Client: The target is a bacterial methylmalonyl-CoA epimerase. The site for my nanobody consists mostly of loops and strands.

Target: MLGQLNHVAIAVPNVREAGEMYRTKFGAKVSDAVPQPDHGVTTVFVDLGNTKLELLEPLGENSPIAGFLAKNPRGGIHHVCIEVDDIDAACEQVTSEGITITGTGKPRVGAHGKPVVFLHPKDLYGTLVELEQA

Starting nanobody: DVQLVESGGGLVQAGGSLRLSCAASGFTFSDSQMYWGRQAPGKGREWVSDINHKGDATYYASSVKGRFTISRDNAKNTLYLQMNNLKPEDTALYYCVKALSVYAEEDKDVWGQGTQVTVSS

Predicted starting complex, target first:
């Protein structure tokens, strides 16, 4: 069921500063910052050709990544996102294997406009994994 | 105090159409992801269609894709579901839902009271 690595998400204190660092020090292709108020983050993509880095900054007082940055004030890898061919089938399969889907347990439109789910790190060696509909 | 009030349900013949509305208040609607859920008699709740805060990204359950259209009017704080070519299996209580962020660990979306849709054969 697992396809390509869609992105590695990195929580950072400031996405514009982090994006500019990648642009100037590594010569990377870096997107504009995009506010995602429905998800409580601002995102910047660093395009690597074969995948991308998703830089995440908290947006709003109740951002769901604020706690992560409180524990990791300089930033850190927040999650990895892997594509699946059929998100509904993937949800059935992972649940049947005893893997916990976070939140409501159902797919929802993610920050990139595709359906996603998150898998609880307790079942994945401490790694937060996002599955995204290809 | 989040309030979600659905309307537009009713009895309709198979092949017919209905347009559901949801009036939202008590939160910043234009910053929120919204979706429609439904519950058929004797079944659990199921997700139907999802829309991002701007309304430019949508997703549909395979059972309704091509027949239902979700939309929103952020100036009127209103969510819509246009349901065409209705089938008896679409009979359900339809709910407007305010979604938490996909990054949230909590599983407490906010559901309205629902509006009944009954499709006769």
């Amino acid at each position: 069921m697992l396809g390509q690595l869609n992105h590695v998400a990195i929580a950072v204190p400031n996405v514009r500063e982090a994006g500019e660092m990648y642009r100037t020090k590594f010569g990377a292709k870096v997107s504009d910052a995009v506010p995602q108020p429905d998800h409580g983050v601002t995102t910047v993509f660093v395009d690597l050709g074969n995948t991308k880095l998703e830089l995440l900054e908290p947006l709003g007082e109740n951002s769901p990544i604020a706690g992560f940055l409180a524990k990791n004030p300089r930033g850190g890898i927040h999650h990895v996102c892997i594509e699946v061919d059929d998100i509904d089938a993937a949800c059935e399969q992972v649940t049947s294997e005893g893997i916990t889907i976070t939140g409501t347990g159902k797919p929802r439109v993610g920050a990139h406009g595709k359906p996603v789910v998150f898998l609880h790190p307790k079942d994945l060696y401490g790694t937060l994994v996002e599955l995204e509909q290809a | 105090d989040v309030q979600l009030v659905e309307s537009g349900g009713g009895l309709v013949q198979a092949g017919g159409s209905l347009r559901l509305s949801c009036a939202a208040s008590g939160f910043t609607f234009s910053d929120s992801q919204m979706y429609w859920g439904r519950q058929a008699p004797g079944k659990g709740r199921e997700w139907v269609s999802d829309i991002n805060h701007k309304g430019d990204a949508t997703y549909y359950a395979s059972s309704v894709k091509g027949r239902f259209t979700i939309s929103r009017d952020n100036a009127k704080n209103t969510l819509y579901l246009q349901m065409n070519n209705l089938k008896p299996e679409d009979t359900a209580l339809y709910y407007c839902v305010k979604a938490l962020s996909v990054y949230a660990e909590e599983d407490k979306d906010v559901w309205g009271q629902g509006t009944q849709v009954t499709v006769s054969s």

Consultant: Every structure and binding outcome here is computed, not measured. The starting nanobody has no reliable predicted placement.

Client: Should Y59V in CDR2, with S101E and Y103T in CDR3, go into the affinity-maturation round?

Consultant: No; together they are predicted to undermine binding. Neither design docks convincingly, so contacts cannot explain why. The start remains the current lead.

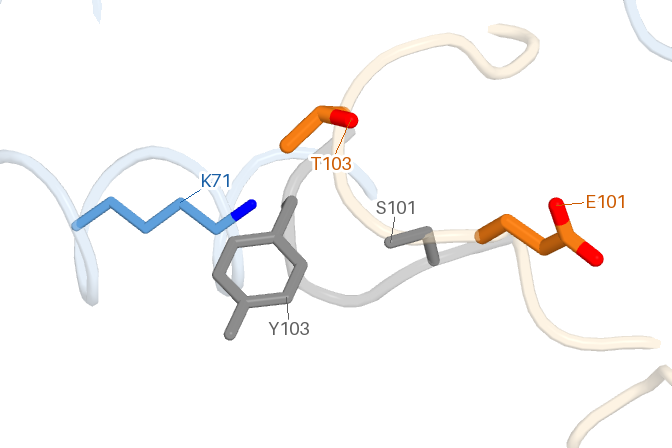
Y103T and S101E near target Lys71, with the old binder overlaid on the new pose (old side chains gray, new orange, target blue). Here and below, any dashes link polar atoms that lie close in one sampled model; the text counts only contacts that most of the models share.

Client: Does the D107N variant hold the target more tightly?

Consultant: Yes, as modelled, and it becomes the current lead. A defined pose appears, with CDR3's Asn107 against target Gly103 and Thr104. This loop probably prefers a neutral amide to a negative charge.

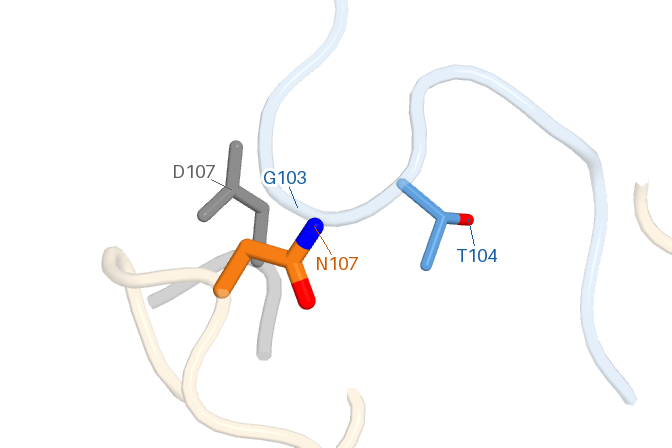
D107N beside target Gly103 and Thr104.

Client: Would A104Y with E105H bind less well than the current lead?

Consultant: Yes, weaker binding is predicted. CDR3's Ala104 grazes target Pro64, and its Glu105 grazes target Thr102 and Gly103. With both replaced, the pose becomes uncertain, perhaps through crowding.

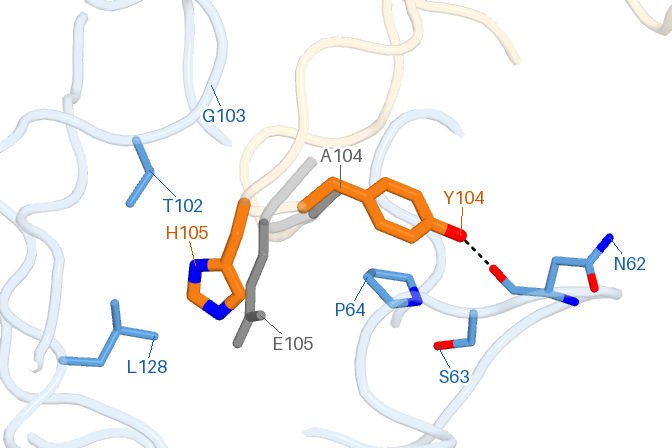
A104Y and E105H near target Pro64, Thr102 and Gly103.

Client: Should D31N, in CDR1, go forward?

Consultant: Optional; predicted binding is about the same, so Asp31 stays. Either residue rests on target Pro37 and hydrogen-bonds to target Asp38 backbone to backbone, which presumably makes the charge unimportant.

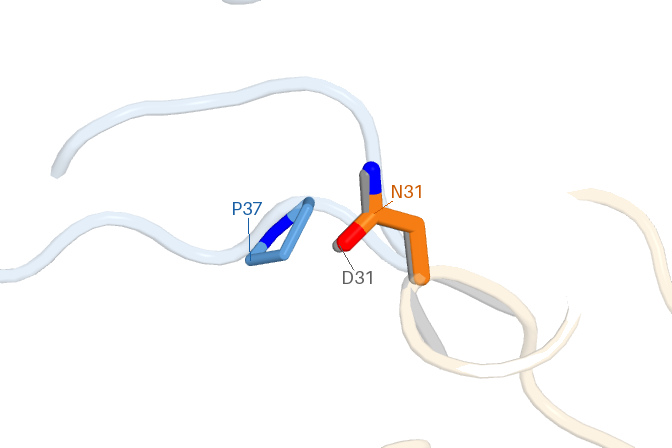
D31N beside target Pro37.

Client: Does E105L tighten the grip?

Consultant: It is predicted to, and joins the current lead. Leucine keeps glutamate's light contact with target Thr102 and Gly103 and also brushes His120 and Leu128. A nonpolar side chain may suit this partly hydrophobic patch.

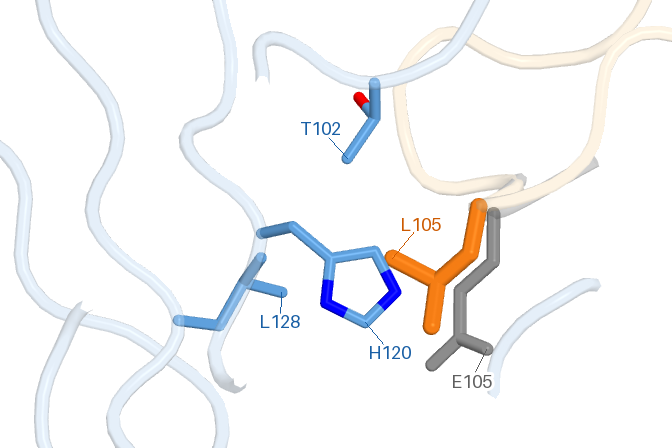
E105L near target Thr102, His120 and Leu128.

Client: Would H53K with Y59K, both in CDR2, bind less well?

Consultant: Yes, far less well in the prediction. Binder His53 lies against target Pro37 and hydrogen-bonds to Asp38, while binder Tyr59 hydrogen-bonds to target Asp88 and covers Pro107 and Pro115. The lysines leave no dependable pose, possibly because flexible chains cannot reproduce ring packing.

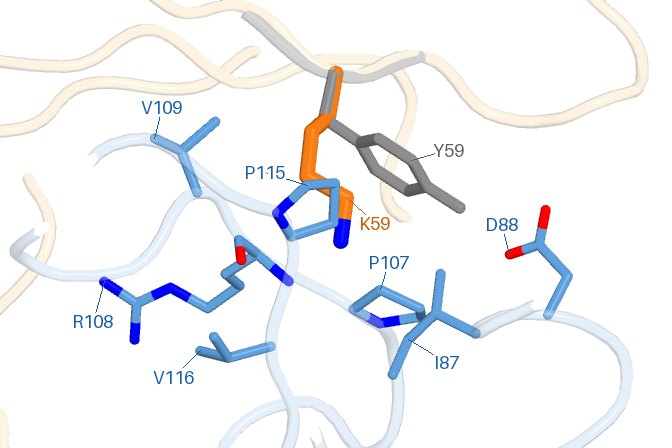
Y59K overlaid on the earlier pose, near target Asp88, Pro107 and Pro115.

Client: Should D50Y go into the round?

Consultant: No; it severely undermines predicted binding. CDR2's Asp50 sits against target Arg108 and hydrogen-bonds to the Val109 backbone. With tyrosine, no clear placement emerges, suggesting that a small acid fits beside this arginine where a bulky ring cannot.

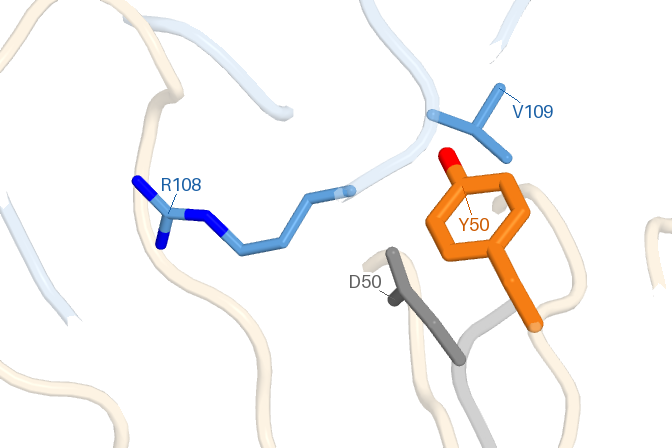
D50Y beside target Arg108 and Val109.

Client: Does the design with H53S, L100T and V102I hold on more tightly?

Consultant: Yes, by prediction, making it the current lead. Binder Ser53 keeps the hydrogen bonds to target Asp38 but loses Pro37. In CDR3, Thr100 adds contact with target Gly103, and Ile102 adds target Val116 to valine's contacts with His39, Arg108, Gly110 and Phe118. Binder Asp50 also gains a salt bridge to target Arg108. Fuller hydrophobic packing may help, but no single replacement can take the credit.

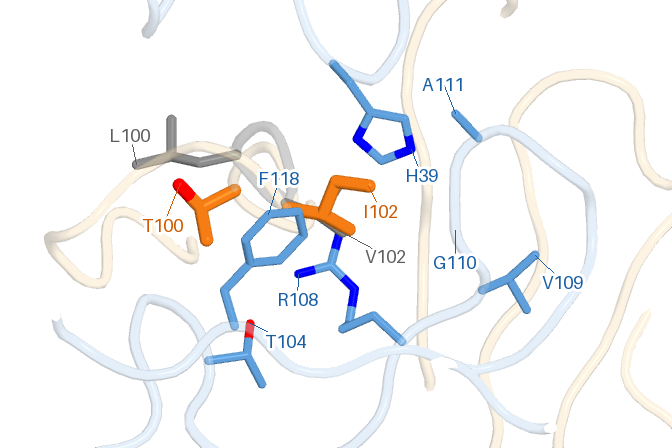
V102I and L100T among target His39, Thr104, Arg108 and Phe118.

Client: Would S32H, T100D and N107Y together bind less well?

Consultant: Yes, modelled binding is much weaker. CDR1 position 32 still only skims target Asp38. Binder Asp100 loses target Gly103, while binder Tyr107 keeps that contact and adds target Arg108. The arginine's salt bridge shifts from binder Asp50 to binder Asp109, a rearrangement that may be unfavorable.

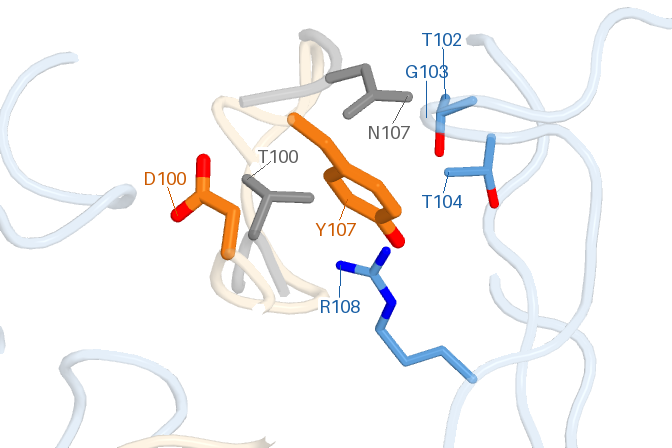
N107Y and T100D near target Gly103, Thr104 and Arg108.

Client: Should S53H with A104E go forward?

Consultant: Yes; the pair boosts predicted binding and enters the current lead. Binder His53 regains target Pro37, still bonding to Asp38. Binder Glu104 trades alanine's backbone hydrogen bond with target Gly103 for packing against Pro64. Either proline contact could account for the gain.

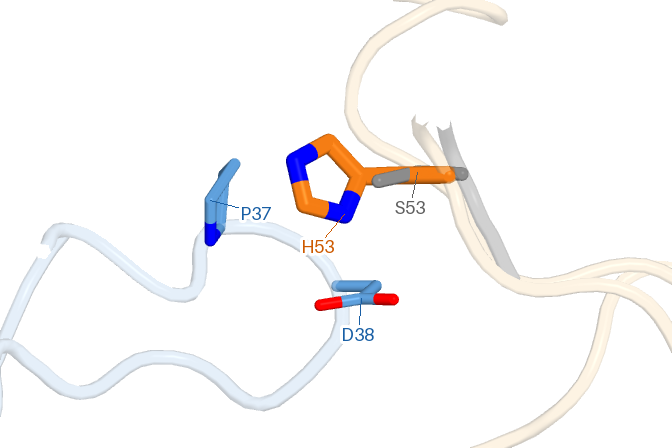
S53H beside target Pro37 and Asp38.

Client: Does T100S hold on more tightly?

Consultant: Seemingly not; its computed grip stays similar, so Thr100 remains. Serine, lacking the methyl group, loses target Gly103 but keeps its backbone hydrogen bond to Arg108. Binder Asp50's salt bridge also disappears, so that bridge looks dispensable.

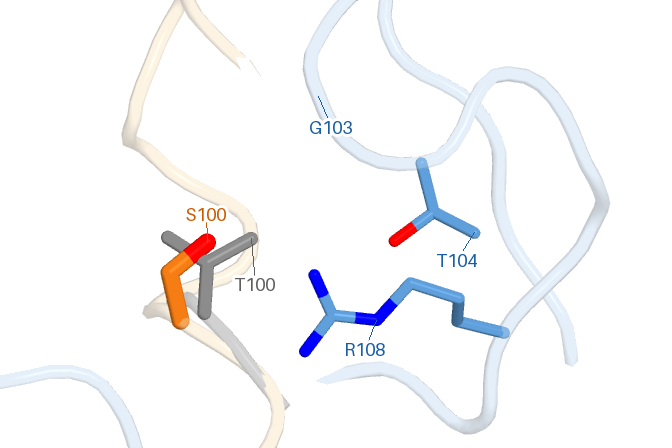
T100S near target Gly103, Thr104 and Arg108.

Client: Would A57L, I102V and Y103L together bind less well?

Consultant: Yes, a large loss is predicted. CDR2 position 57 meets target Gly113 either way, but binder Val102 loses target Gly110. Binder Tyr103 nestles among target His39, Val41, Pro64, His79 and Phe118, whereas leucine misses both histidines, probably underfilling the pocket.

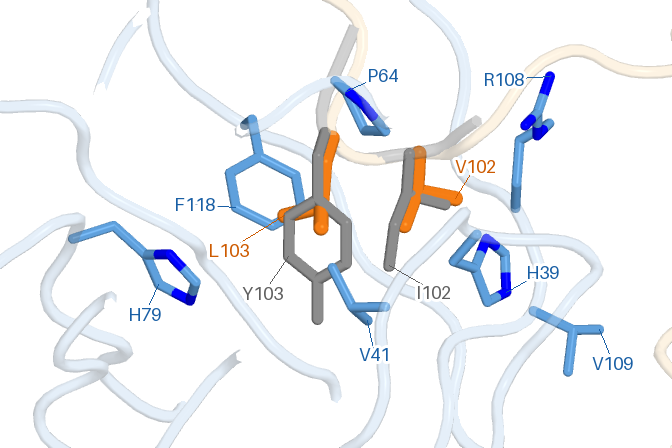
I102V and Y103L among target His39, Val41, His79 and Phe118.

Client: Should L105Y go into the round?

Consultant: Optional; modelled binding hardly changes, and Leu105 stays. Both residues contact target Thr102 and bond to the Gly103 backbone. Tyrosine also reaches target His120, Pro121 and Leu128; the contacts don't explain why that brings no gain.

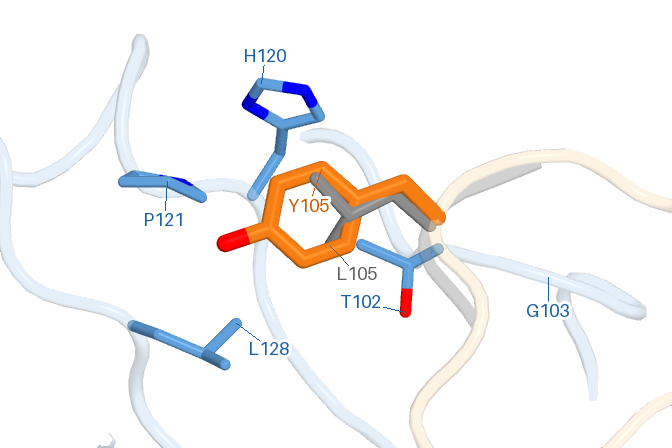
L105Y near target Thr102, His120, Pro121 and Leu128.

Client: Does Y103M tighten the grip?

Consultant: No, the predicted grip loosens sharply. Methionine retains target Val41, Pro64 and Phe118 and gains His78, but loses His39 and His79. As a lone replacement, it suggests this pocket prefers a broad aromatic ring to a flexible hydrophobic chain.

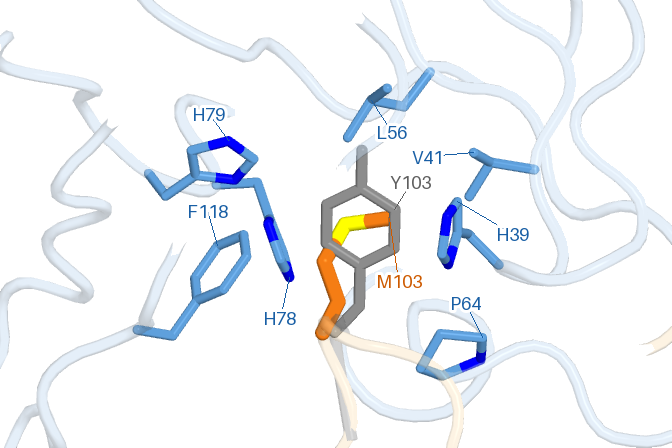
Y103M among target His39, His78, His79 and Phe118.

Client: Would T100S with E104D bind less well?

Consultant: No, it is expected to bind about as well, and the current lead stands. Serine again loses target Gly103, and the shorter aspartate only brushes target Pro64, Thr102 and Gly103. Glutamate's closer packing on that proline therefore seems inessential.

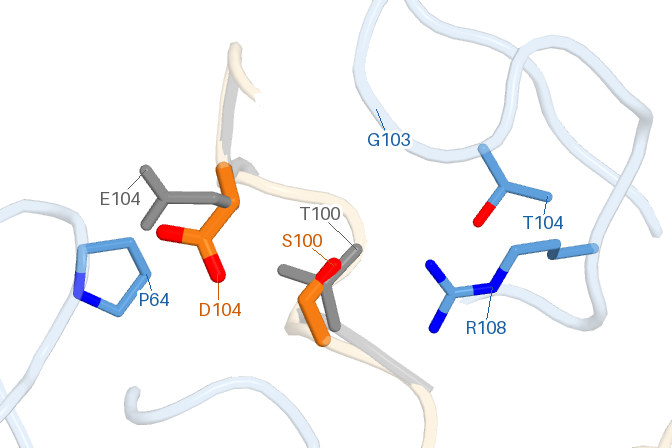
T100S and E104D near target Pro64, Gly103 and Arg108.

Client: Should F29I, N52A and E104A go forward?

Consultant: No; they greatly undermine predicted binding. CDR1 position 29 has no lasting target contact either way. CDR2's Ala52 loses asparagine's faint touch on target Asp38, and binder Ala104 swaps target Pro64 for the Gly103 backbone bond. Binder Gln33 also loses target Asp38 and His39. Loop support may suffer, but the contacts don't identify the cause.

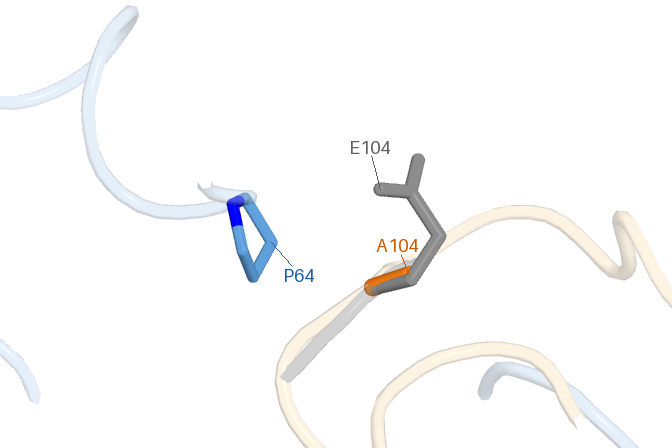
E104A beside target Pro64.

Client: Does the design with N52K, I102S and L105K hold on more tightly?

Consultant: No, its modelled grip loosens. Unlike the lightly touching asparagine, binder Lys52 forms a salt bridge with target Asp38 and hydrogen bonds with Gln36 and Ala111. However, binder Ser102 bonds to target His39 without isoleucine's packing, and binder Lys105 loses target Thr102. The new polar contacts apparently cannot repay the lost hydrophobic ones.

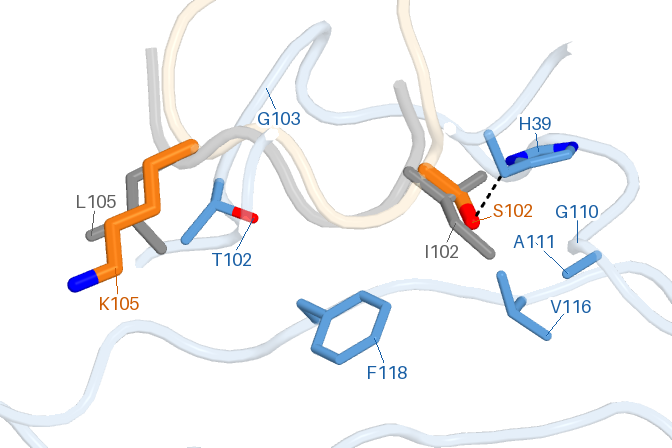
I102S and L105K near target His39, Thr102, Val116 and Phe118.

Client: Would Y103N bind less well?

Consultant: Yes, predicted binding falls steeply, leaving no trustworthy pose. A small polar amide probably cannot fill tyrosine's place among target His39, Val41, Pro64, His79 and Phe118.

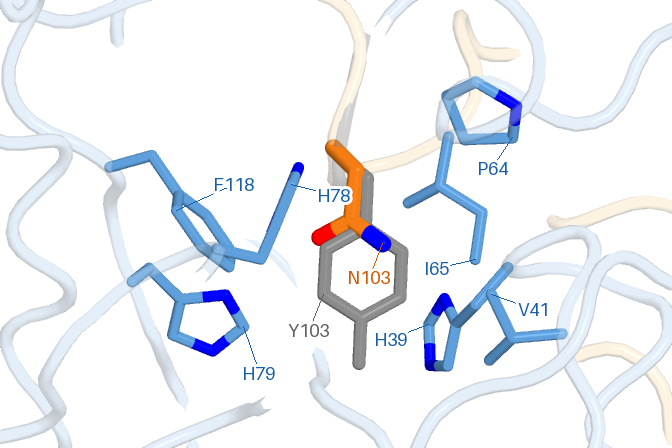
Y103N among target His39, Val41, Pro64, His79 and Phe118.

Client: Which design ranks highest overall?

Consultant: The one carrying L100T, V102I, A104E, E105L and D107N, with His53 restored. It has a confidently modelled interface and is predicted to bind far better than the start.

Its sequence: DVQLVESGGGLVQAGGSLRLSCAASGFTFSDSQMYWGRQAPGKGREWVSDINHKGDATYYASSVKGRFTISRDNAKNTLYLQMNNLKPEDTALYYCVKATSIYELENKDVWGQGTQVTVSS

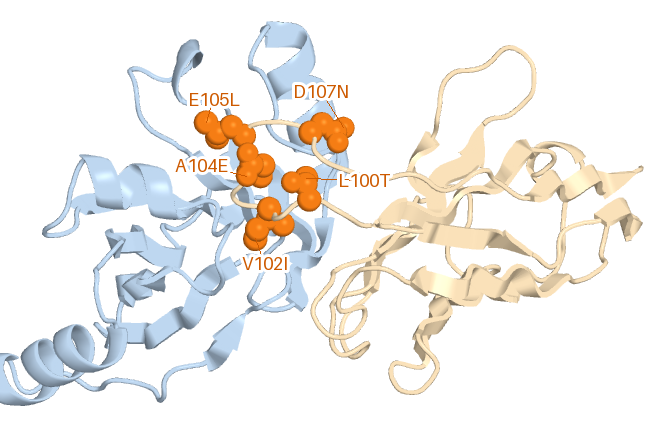
The final complex, with the target pale blue, the binder pale orange and side chains differing from the start as orange spheres.

Client: What does this target want from a binder?

Consultant: The predictions favor a CDR3 with aromatic Tyr103 and hydrophobic Ile102 filling the region around target His39 and Phe118. They also favor uncharged residues along target Thr102 and Gly103: leucine or tyrosine at binder position 105, and asparagine at 107. Binder position 100 accepts threonine or serine, and 104 either acid.

In CDR2, they favor small, acidic Asp50 beside target Arg108, with the binder's His53 and Tyr59 combining ring packing and hydrogen bonds to target aspartates. CDR1 contributes hydrogen bonds through Gln33 and the Asp31 backbone.

They argue against tyrosine at binder position 50 and against losing the ring at 103. Lysines at 53 and 59, aspartate at 100 and serine at 102 also look unfavorable, though that evidence comes only from combined replacements.